# Mutating an antibody Fv against a bacterial acyl carrier protein

The target is a bacterial acyl carrier protein, a small helical protein that carries growing fatty acid chains. The site is mostly helical and joins a stretch near the N-terminus to the C-terminal helix and tail.

Target sequence: MESLRELKDRIRTLVAEQLGLDVAEVDPEANILDDLGADSLDVVELVMILEDEFDIEVPDEAAEAMRTIADFERYVAKQVA

Starting Fv: VH: EVQLVESGGGLVQPGGSLRLSCAASGFTLSSYAMTWVRQAPGKGLEWVSYINNVNGNKYYADSVKGRFTISRDNSKNTLYLQMNSLRAEDTAVYYCAREGEIPIYFMMDVWGQGTLVTVSS VL: DIQMTQSPSSLSASVGDRVTITCQASQDIETQLNWYQQKPGKAPKLLIYDASRLYTGVPSRFSGSGSGTDFTFTISSLQPEDIATYYCQQDYDFPYTFGQGTKVEIK

This is the structural model for those sequences.
């Protein structure tokens, strides 16, 4: 039903909104902590929102390895594609 | 050792049916997204189908949609491709492939040896 | 569908030569591009994923680069065992698509 492209766009929008960003201005390769100024609590909250919205699990080691908006997008897309 | 072994290929007439099997060993098949890729004689690689391990969603190339069905049997650690209404252009070596275990990458990191399907009158 | 165009379709080089193959996507695929090696009668093998990442166990003479639409695959010093056909493949969107392949031979 939903294309992989459409799924990834929806995830990107949700991630940008959770971080208080305009999705149209987001660089998906920007580092969430270093470039966008998020802290560790922001990342925890993001993971919780993604887990709830997509009915998935994000193990701590996966969350720690994800640095960019694109990383989160790809992780969620791989889980629910 | 991680391994995929396809079987079930053979000669079939146009309009016929065939079921391919892909037996996995050295890993739990239900923990990975799985893909079928085919290669017509002397030609390049063509993606055929995908099944997601988390939700079971299935995707097909337009050329096979409505005729082929991907499935898995977790108790046998085996992936299947049911091929119906076969056509001459379906003649190919069929490979099954596992999507990589690194969570954010979609690459196909383990491939079977392939099984030949020949569709001919 | 995202079309992948490889160049050249074939090449012949000497042992020790640097070999370069290019792959162009019909739209921006970020870095979601993989390179596979296929020897005659064998299944493809993954060499490079996510444009530039070397898969485990793959010799360091293989490398990849690029993002967006333009990608490059390099063999720094061609070896006899590198005779094969090489394919790029995007995993950005379904259907996954492959380049048409580049056949590499030894002179």
């Amino acid at each position: 039903m939903e294309s992989l492209r459409e799924l990834k766009d929806r995830i990107r929008t949700l991630v940008a909104e959770q971080l208080g960003l305009d999705v149209a201005e987001v660089d998906p390769e920007a580092n969430i902590l270093d470039d966008l100024g998020a802290d560790s609590l922001d990342v925890v909250e993001l993971v919780m929102i993604l887990e709830d919205e997509f009915d998935i699990e994000v193990p701590d080691e996966a969350a720690e390895a994800m640095r960019t908006i694109a990383d989160f997008e790809r992780y969620v897309a791989k889980q629910v594609a | 050792e991680v391994q995929l072994v396809e079987s079930g290929g053979g000669l079939v007439q146009p309009g016929g049916s065939l079921r391919l099997s892909c037996a996995a060993s050295g890993f739990t098949l239900s923990s990975y997204a799985m893909t079928w890729v085919r290669q017509a004689p002397g030609k390049g690689l063509e993606w055929v189908s995908y099944i997601n391990n988390v939700n079971g969603n299935k995707y097909y190339a337009d050329s096979v949609k409505g005729r082929f069905t991907i499935s898995r049997d977790n108790s046998k650690n085996t992936l299947y491709l049911q091929m119906n209404s076969l056509r001459a252009e379906d003649t190919a070596v069929y490979y099954c492939a596992r999507e990589g275990e690194i969570p954010i990458y979609f690459m196909m990191d383990v491939w079977g040896q392939g099984t030949l399907v020949t569709v001919s009158s | 569908d995202i079309q992948m165009t490889q160049s050249p379709s074939s090449l012949s080089a000497s042992v020790g030569d640097r070999v370069t193959i290019t792959c162009q996507a019909s739209q921006d695929i970020e870095t979601q591009l993989n390179w596979y090696q296929q020897k005659p009668g064998k299944a493809p093998k993954l060499l490079i994923y996510d444009a530039s990442r070397l898969y485990t166990g793959v010799p360091s003479r293989f490398s990849g680069s690029g993002s967006g639409t333009d990608f490059t695959f390099t063999i720094s010093s061609l070896q006899p065992e590198d005779i094969a056909t090489y394919y790029c493949q995007q995993d950005y969107d379904f259907p996954y698509t492959f380049g048409q392949g580049t056949k590499v031979e030894i002179k």

All structures and outcomes here are computed, so each verdict on binding is a prediction from a modeled interface score. Antibody residues carry H: (heavy) or L: (light) and are numbered sequentially along each chain; unprefixed residues belong to the target. Each step mutates the template, the best design so far.

## Step 1

H:Tyr50Leu + H:Asn52Tyr + H:Gly100Glu alters two heavy-chain loops. In CDR-H2, H:Tyr50 rests against the terminal Ala81 and H:Asn52 hydrogen-bonds to the Lys78 backbone; in CDR-H3, H:Gly100 bonds to Lys78 through its own backbone.

The variant is far inferior by the score. H:Glu100 keeps its backbone bond, but H:Leu50 makes no lasting contact and H:Tyr52 trades a hydrogen bond for packing with Ala81. Contacts with Gln79 and Ala77 also disappear, suggesting a poorer fit around the helix end.

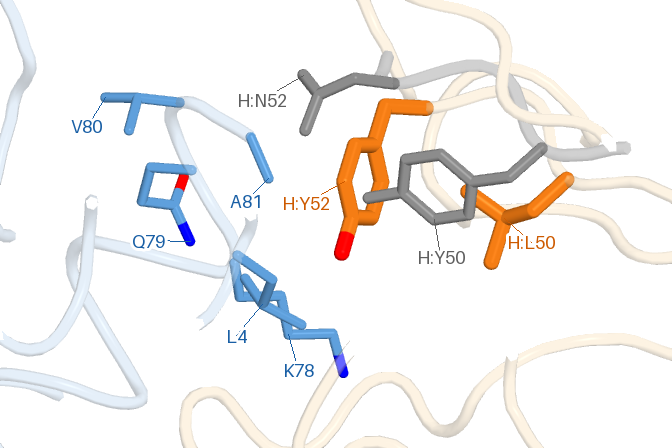
H:Asn52Tyr and H:Tyr50Leu near Leu4 and Lys78 to Ala81, with old side chains gray, new ones orange and target residues blue. These views use one predicted model apiece and draw its polar contacts as dashes; only those that persist from model to model count as bonds in the text.

## Step 2

L:Asp93Ser changes a CDR-L3 residue that hydrogen-bonds to the backbone of Leu4 and Arg5 and lies against Arg5.

By the score, the result is far inferior. Serine only grazes Leu4, and neighboring L:Tyr92 loses its packing with Lys8. Aspartate probably caps the start of this helix, where exposed backbone NH groups suit a carboxylate.

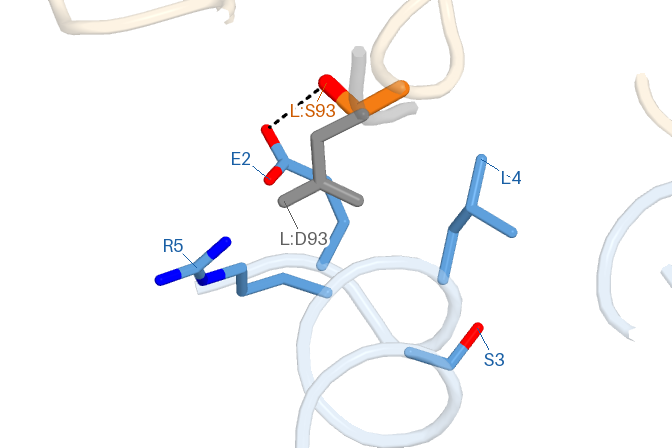
L:Asp93Ser beside Glu2, Ser3, Leu4 and Arg5.

## Step 3

H:Asn52Leu replaces the amide that bonds to the Lys78 backbone with a hydrocarbon of similar size.

This mutation alone is far inferior by the score. Leucine touches Gln79, Val80 and Ala81 but cannot hydrogen-bond through its side chain. The H:Asn57 bond to Ala81, the L:Asp50 salt bridge to Arg74 and the L:Tyr92 packing with Lys8 all go. The carbonyls at this helix end likely need a donor more than nonpolar cover.

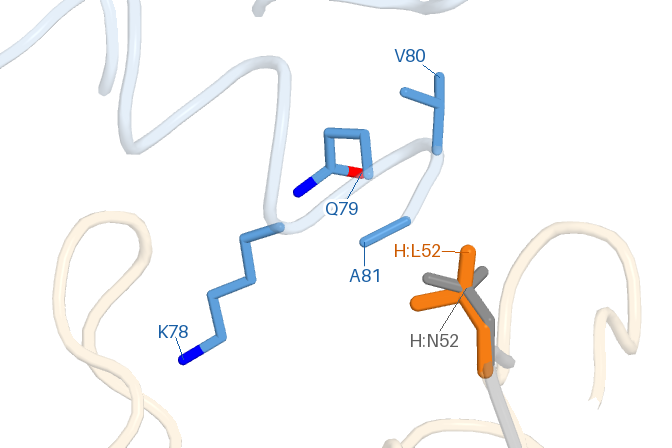
H:Asn52Leu with Lys78, Gln79, Val80 and Ala81.

## Step 4

H:Glu99Asp shortens a CDR-H3 acid that lies against Lys78.

The score is essentially level, and the template stays. Aspartate forms a salt bridge with Lys78, and H:Phe106 gains contact with Ala81. The lysine already has several backbone partners, so another may add little.

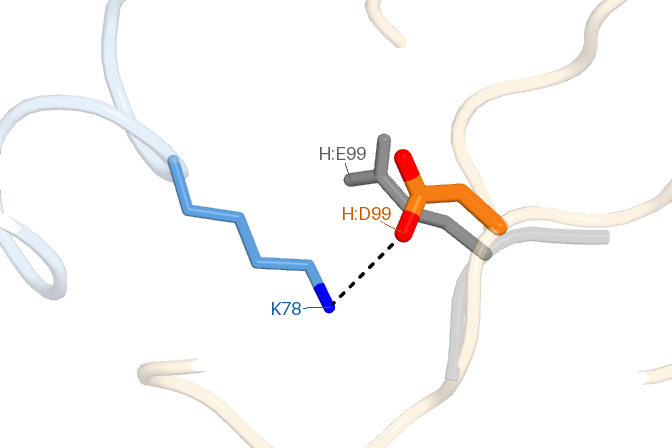
H:Glu99Asp next to Lys78.

## Step 5

H:Gly100Ser + L:Phe94Met changes a backbone partner of Lys78 and a CDR-L3 ring that touches Leu4.

The pair is superior by the score and becomes the template. Both contacts persist, so they do not explain the gain. Serine might steady the loop, or methionine might fit Leu4 differently; the effects cannot be separated.

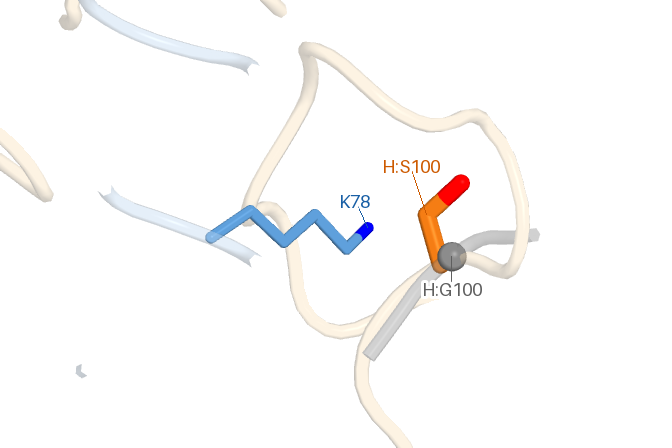
H:Gly100Ser next to Lys78.

## Step 6

In H:Asn55Asp + H:Tyr105Val + H:Phe106Tyr, the outgoing asparagine bonds to the Val80 and Ala81 backbone. H:Tyr105 bonds to Lys78 through its main chain, and H:Phe106 sits against Arg74, Ala77 and Lys78.

The score rates this variant far inferior. H:Val105 keeps the main-chain bond, while H:Tyr106 touches Lys8, Arg74 and Lys78 and bonds to the Arg74 backbone. However, H:Asp55 merely brushes Val80, and L:Asp93 loses its bond to Leu4. Aspartate cannot donate to carbonyls, which may account for part of the drop.

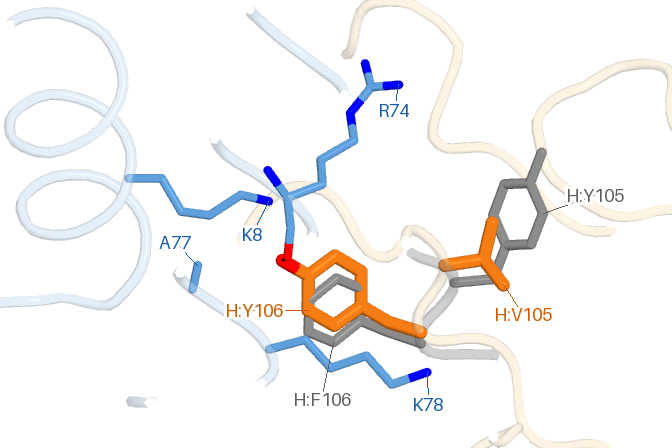
H:Phe106Tyr and H:Tyr105Val near Lys8, Arg74, Ala77 and Lys78.

## Step 7

H:Tyr59Ile removes a CDR-H2 ring that, in this template, touches Met1 and Ala81.

Isoleucine is superior by the score and is carried forward. It hardly reaches Ala81, and H:Glu99 loses its contact with Lys78. These losses offer no explanation for the gain, but the ring is evidently dispensable.

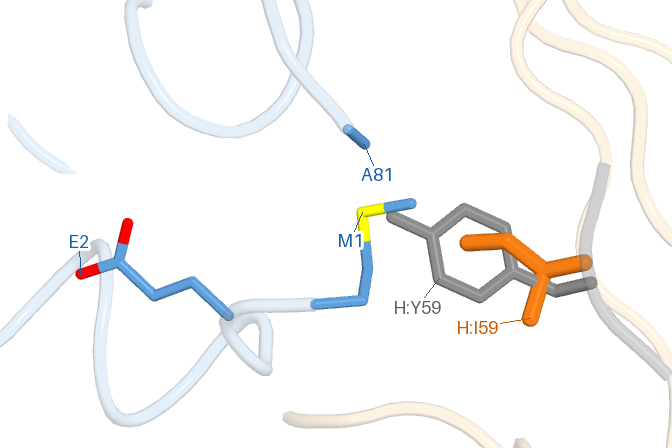
H:Tyr59Ile near Met1, Glu2 and Ala81.

## Step 8

H:Tyr50Phe + H:Asn52Gly + H:Phe106Pro changes the ring against Ala81, the amide bonded to the Lys78 backbone, and the ring along Arg74, Ala77 and Lys78.

A far inferior score follows. H:Phe50 still meets Ala81, but H:Gly52 has no stable contact and H:Pro106 scarcely reaches Lys78. New packing of H:Glu99 with Lys78 and H:Pro103 with Ala62 apparently cannot offset the missing donor and ring.

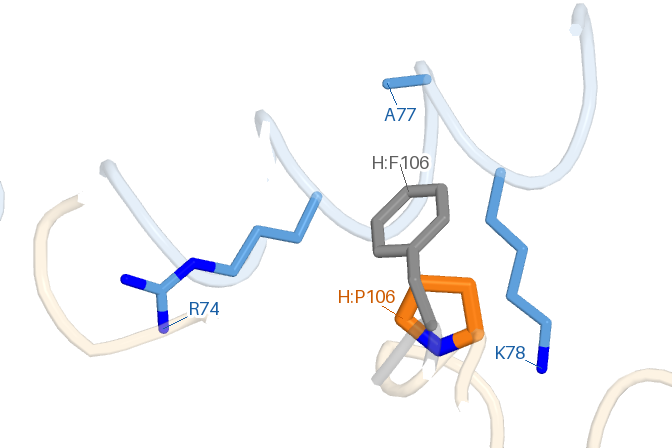
H:Phe106Pro beside Arg74, Ala77 and Lys78.

## Step 9

H:Tyr105Thr + L:Asp50Trp + L:Met94Ile alters a backbone partner of Lys78, a CDR-L2 salt bridge to Arg74 and a contact with Leu4.

The variant is far inferior by the score. The model cannot place it reliably on the target, so no new contacts can be read. Tryptophan might crowd the Arg74 region, but that is conjecture.

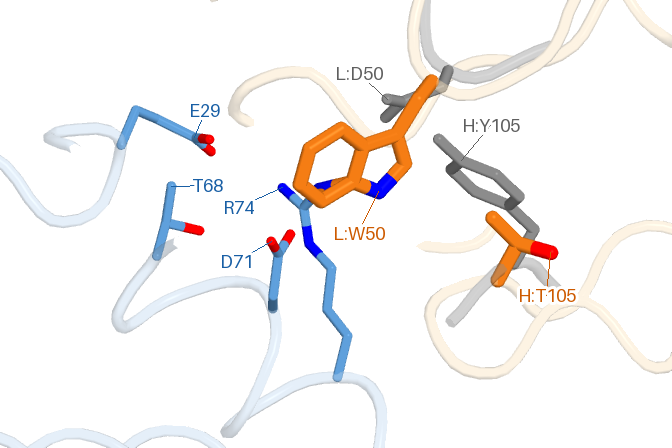
L:Asp50Trp and H:Tyr105Thr with Glu29, Thr68, Asp71 and Arg74.

## Step 10

H:Tyr50Phe + H:Phe106Ile revisits the rings that meet Ala81 and the Arg74, Ala77 and Lys78 patch, respectively.

By the score, this pair is inferior. H:Phe50 retains its contact, whereas H:Ile106 only skims Lys78. H:Asn52 gains a bond to Ala81, and L:Asp93 loses one to Arg5. As in step 8, a smaller residue at H:106 seems to leave the helix face uncovered, though the lost H:Tyr50 hydroxyl could contribute.

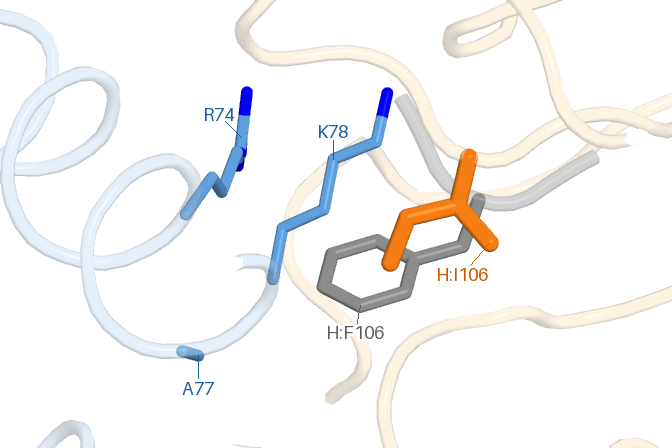
H:Phe106Ile beside Arg74, Ala77 and Lys78.

## Step 11

H:Val54Leu + L:Asp50Asn + L:Met94Phe changes a CDR-H2 contact with Gln79, the salt bridge to Arg74 and the contact with Leu4.

This combination is superior by the score, and the template takes all three mutations. H:Leu54 and L:Phe94 keep their partners, and H:Asn55 gains a bond to the Gln79 backbone. L:Asn50 makes only a faint contact with Arg74, H:Phe106 leaves that residue, and L:Asp93 exchanges its Arg5 bond for packing with Leu4. A closer fit around Gln79 may outweigh these losses, although no mutation is isolated.

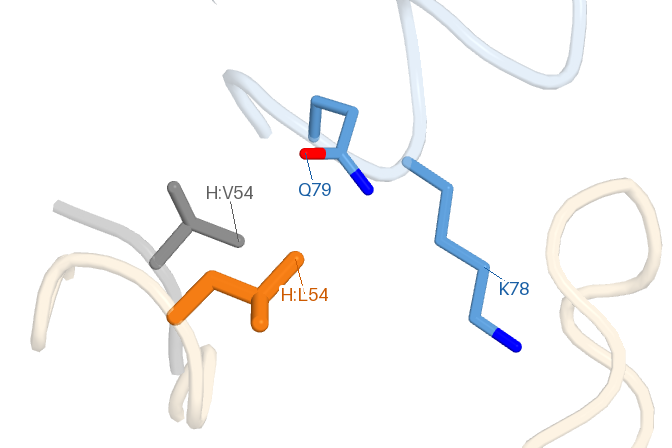
H:Val54Leu with Lys78 and Gln79.

## Step 12

L:Tyr92Lys + L:Asp93Glu + L:Phe94Leu rewrites the CDR-L3 contact strip. L:Tyr92 covers Arg5 and Lys8 and bonds to Lys8 through its backbone. L:Asp93 bonds to the Leu4 backbone and touches Leu4 and Arg5, while L:Phe94 meets Leu4.

The outcome is far inferior by the score, and the modeled arrangement is too uncertain to yield contacts. Plausibly, lysine is repelled by Arg5 and Lys8, and the longer glutamate misplaces the helix cap.

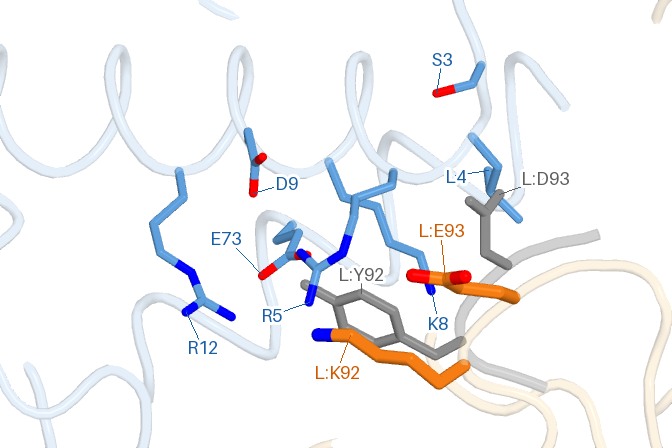
L:Tyr92Lys and L:Asp93Glu near Ser3, Leu4, Arg5, Lys8, Asp9, Arg12 and Glu73.

## Step 13

H:Ser100Ala + H:Ile102Val + L:Phe94Met trims two backbone partners of Lys78 and again replaces the ring at Leu4.

The score comes out inferior. All three contacts survive and others appear, including L:Glu30 with Pro28, so the contacts leave the decline unexplained. Methionine at L:94 has now featured in both a gain and a loss, and its own effect is unresolved.

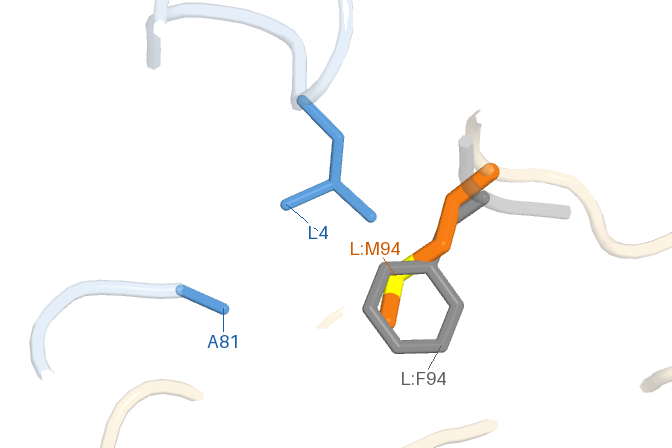
L:Phe94Met near Leu4 and Ala81.

## Step 14

H:Tyr50Gly removes the side chain that rests against Ala81.

Glycine is inferior by the score. It makes no persistent contact, and the bonds from H:Asn55 to Gln79 and H:Asn57 to Ala81 vanish. H:Asn52 now touches Ala81 and H:Glu99 forms a salt bridge with Lys78, without making up the difference. The ring probably holds the tail in place for the asparagines.

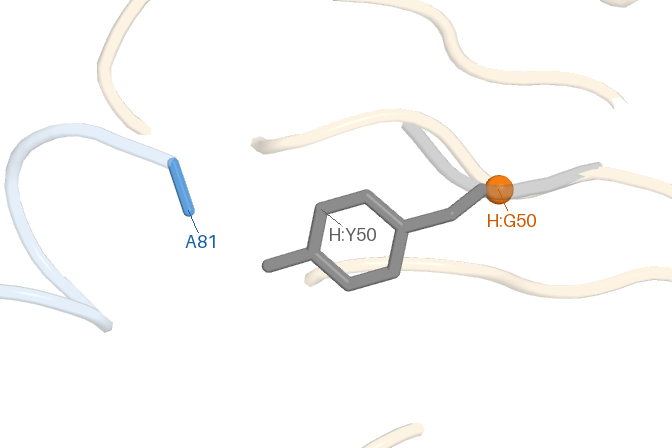
H:Tyr50Gly next to Ala81.

## Step 15

H:Leu54Met + H:Ile59Ala changes the contact with Gln79 and a residue that just reaches Ala81.

This pair is inferior to the template by the score. Methionine still touches Gln79, alanine has no regular partner, and H:Asn55 loses its Gln79 bond. Either mutation could loosen the fit of CDR-H2 around the tail.

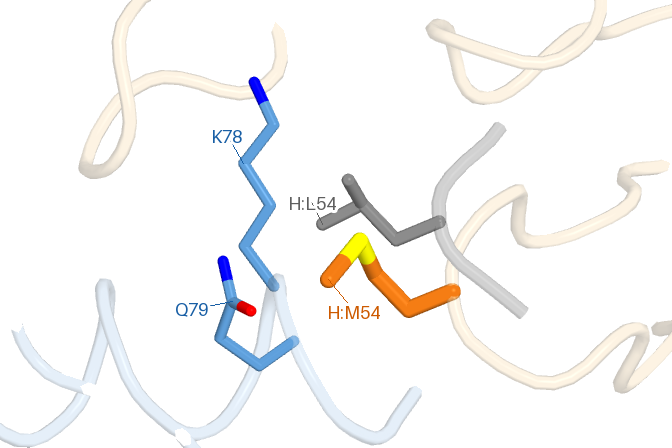
H:Leu54Met with Lys78 and Gln79.

## The resulting design

The best design is the template from step 11, carrying H:Val54Leu + H:Tyr59Ile + H:Gly100Ser + L:Asp50Asn, with L:94 back to phenylalanine. It is far superior to the start by the score, and its interface is predicted with confidence.

Final Fv: VH: EVQLVESGGGLVQPGGSLRLSCAASGFTLSSYAMTWVRQAPGKGLEWVSYINNLNGNKIYADSVKGRFTISRDNSKNTLYLQMNSLRAEDTAVYYCARESEIPIYFMMDVWGQGTLVTVSS VL: DIQMTQSPSSLSASVGDRVTITCQASQDIETQLNWYQQKPGKAPKLLIYNASRLYTGVPSRFSGSGSGTDFTFTISSLQPEDIATYYCQQDYDFPYTFGQGTKVEIK

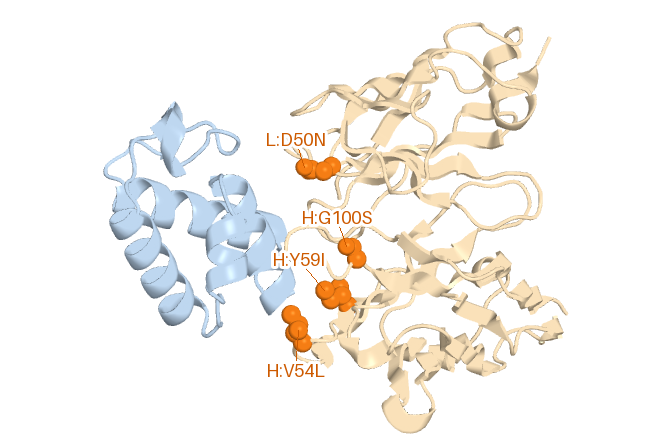
The whole final complex, with the target pale blue, the binder pale orange and side chains that differ from the start as orange spheres.

## What the predictions favor

At the target's C-terminal end, the predictions favor hydrogen-bond donors: H:Asn52, H:Asn55 and H:Asn57 engage the backbone from Lys78 to Ala81. H:Tyr50 supports Ala81, and the best design has leucine at H:54 against Gln79 and isoleucine at H:59.

CDR-H3 holds Lys78 through the backbones of H:Ser100, H:Ile102 and H:Tyr105. Nonpolar H:Pro103 and H:Ile104 cover Tyr75, with H:Ile104 also reaching Met66 and Asp71. Phenylalanine appears preferred at H:106, although its replacements were never tested alone.

At the N-terminal helix, the models favor aspartate at L:93, flanked by L:Tyr92 over Arg5 and Lys8 and a hydrophobic L:94 against Leu4. L:Glu30 and L:Gln32, never mutated here, provide polar partners for Lys8, Arg12 and Arg74.

The clearest things to avoid are losing the H:52 amide, the L:93 carboxylate or the H:50 side chain. Salt bridges are no sure route to stronger predicted binding: adding one at H:99 leaves the score level, and the best design does without the one at L:50.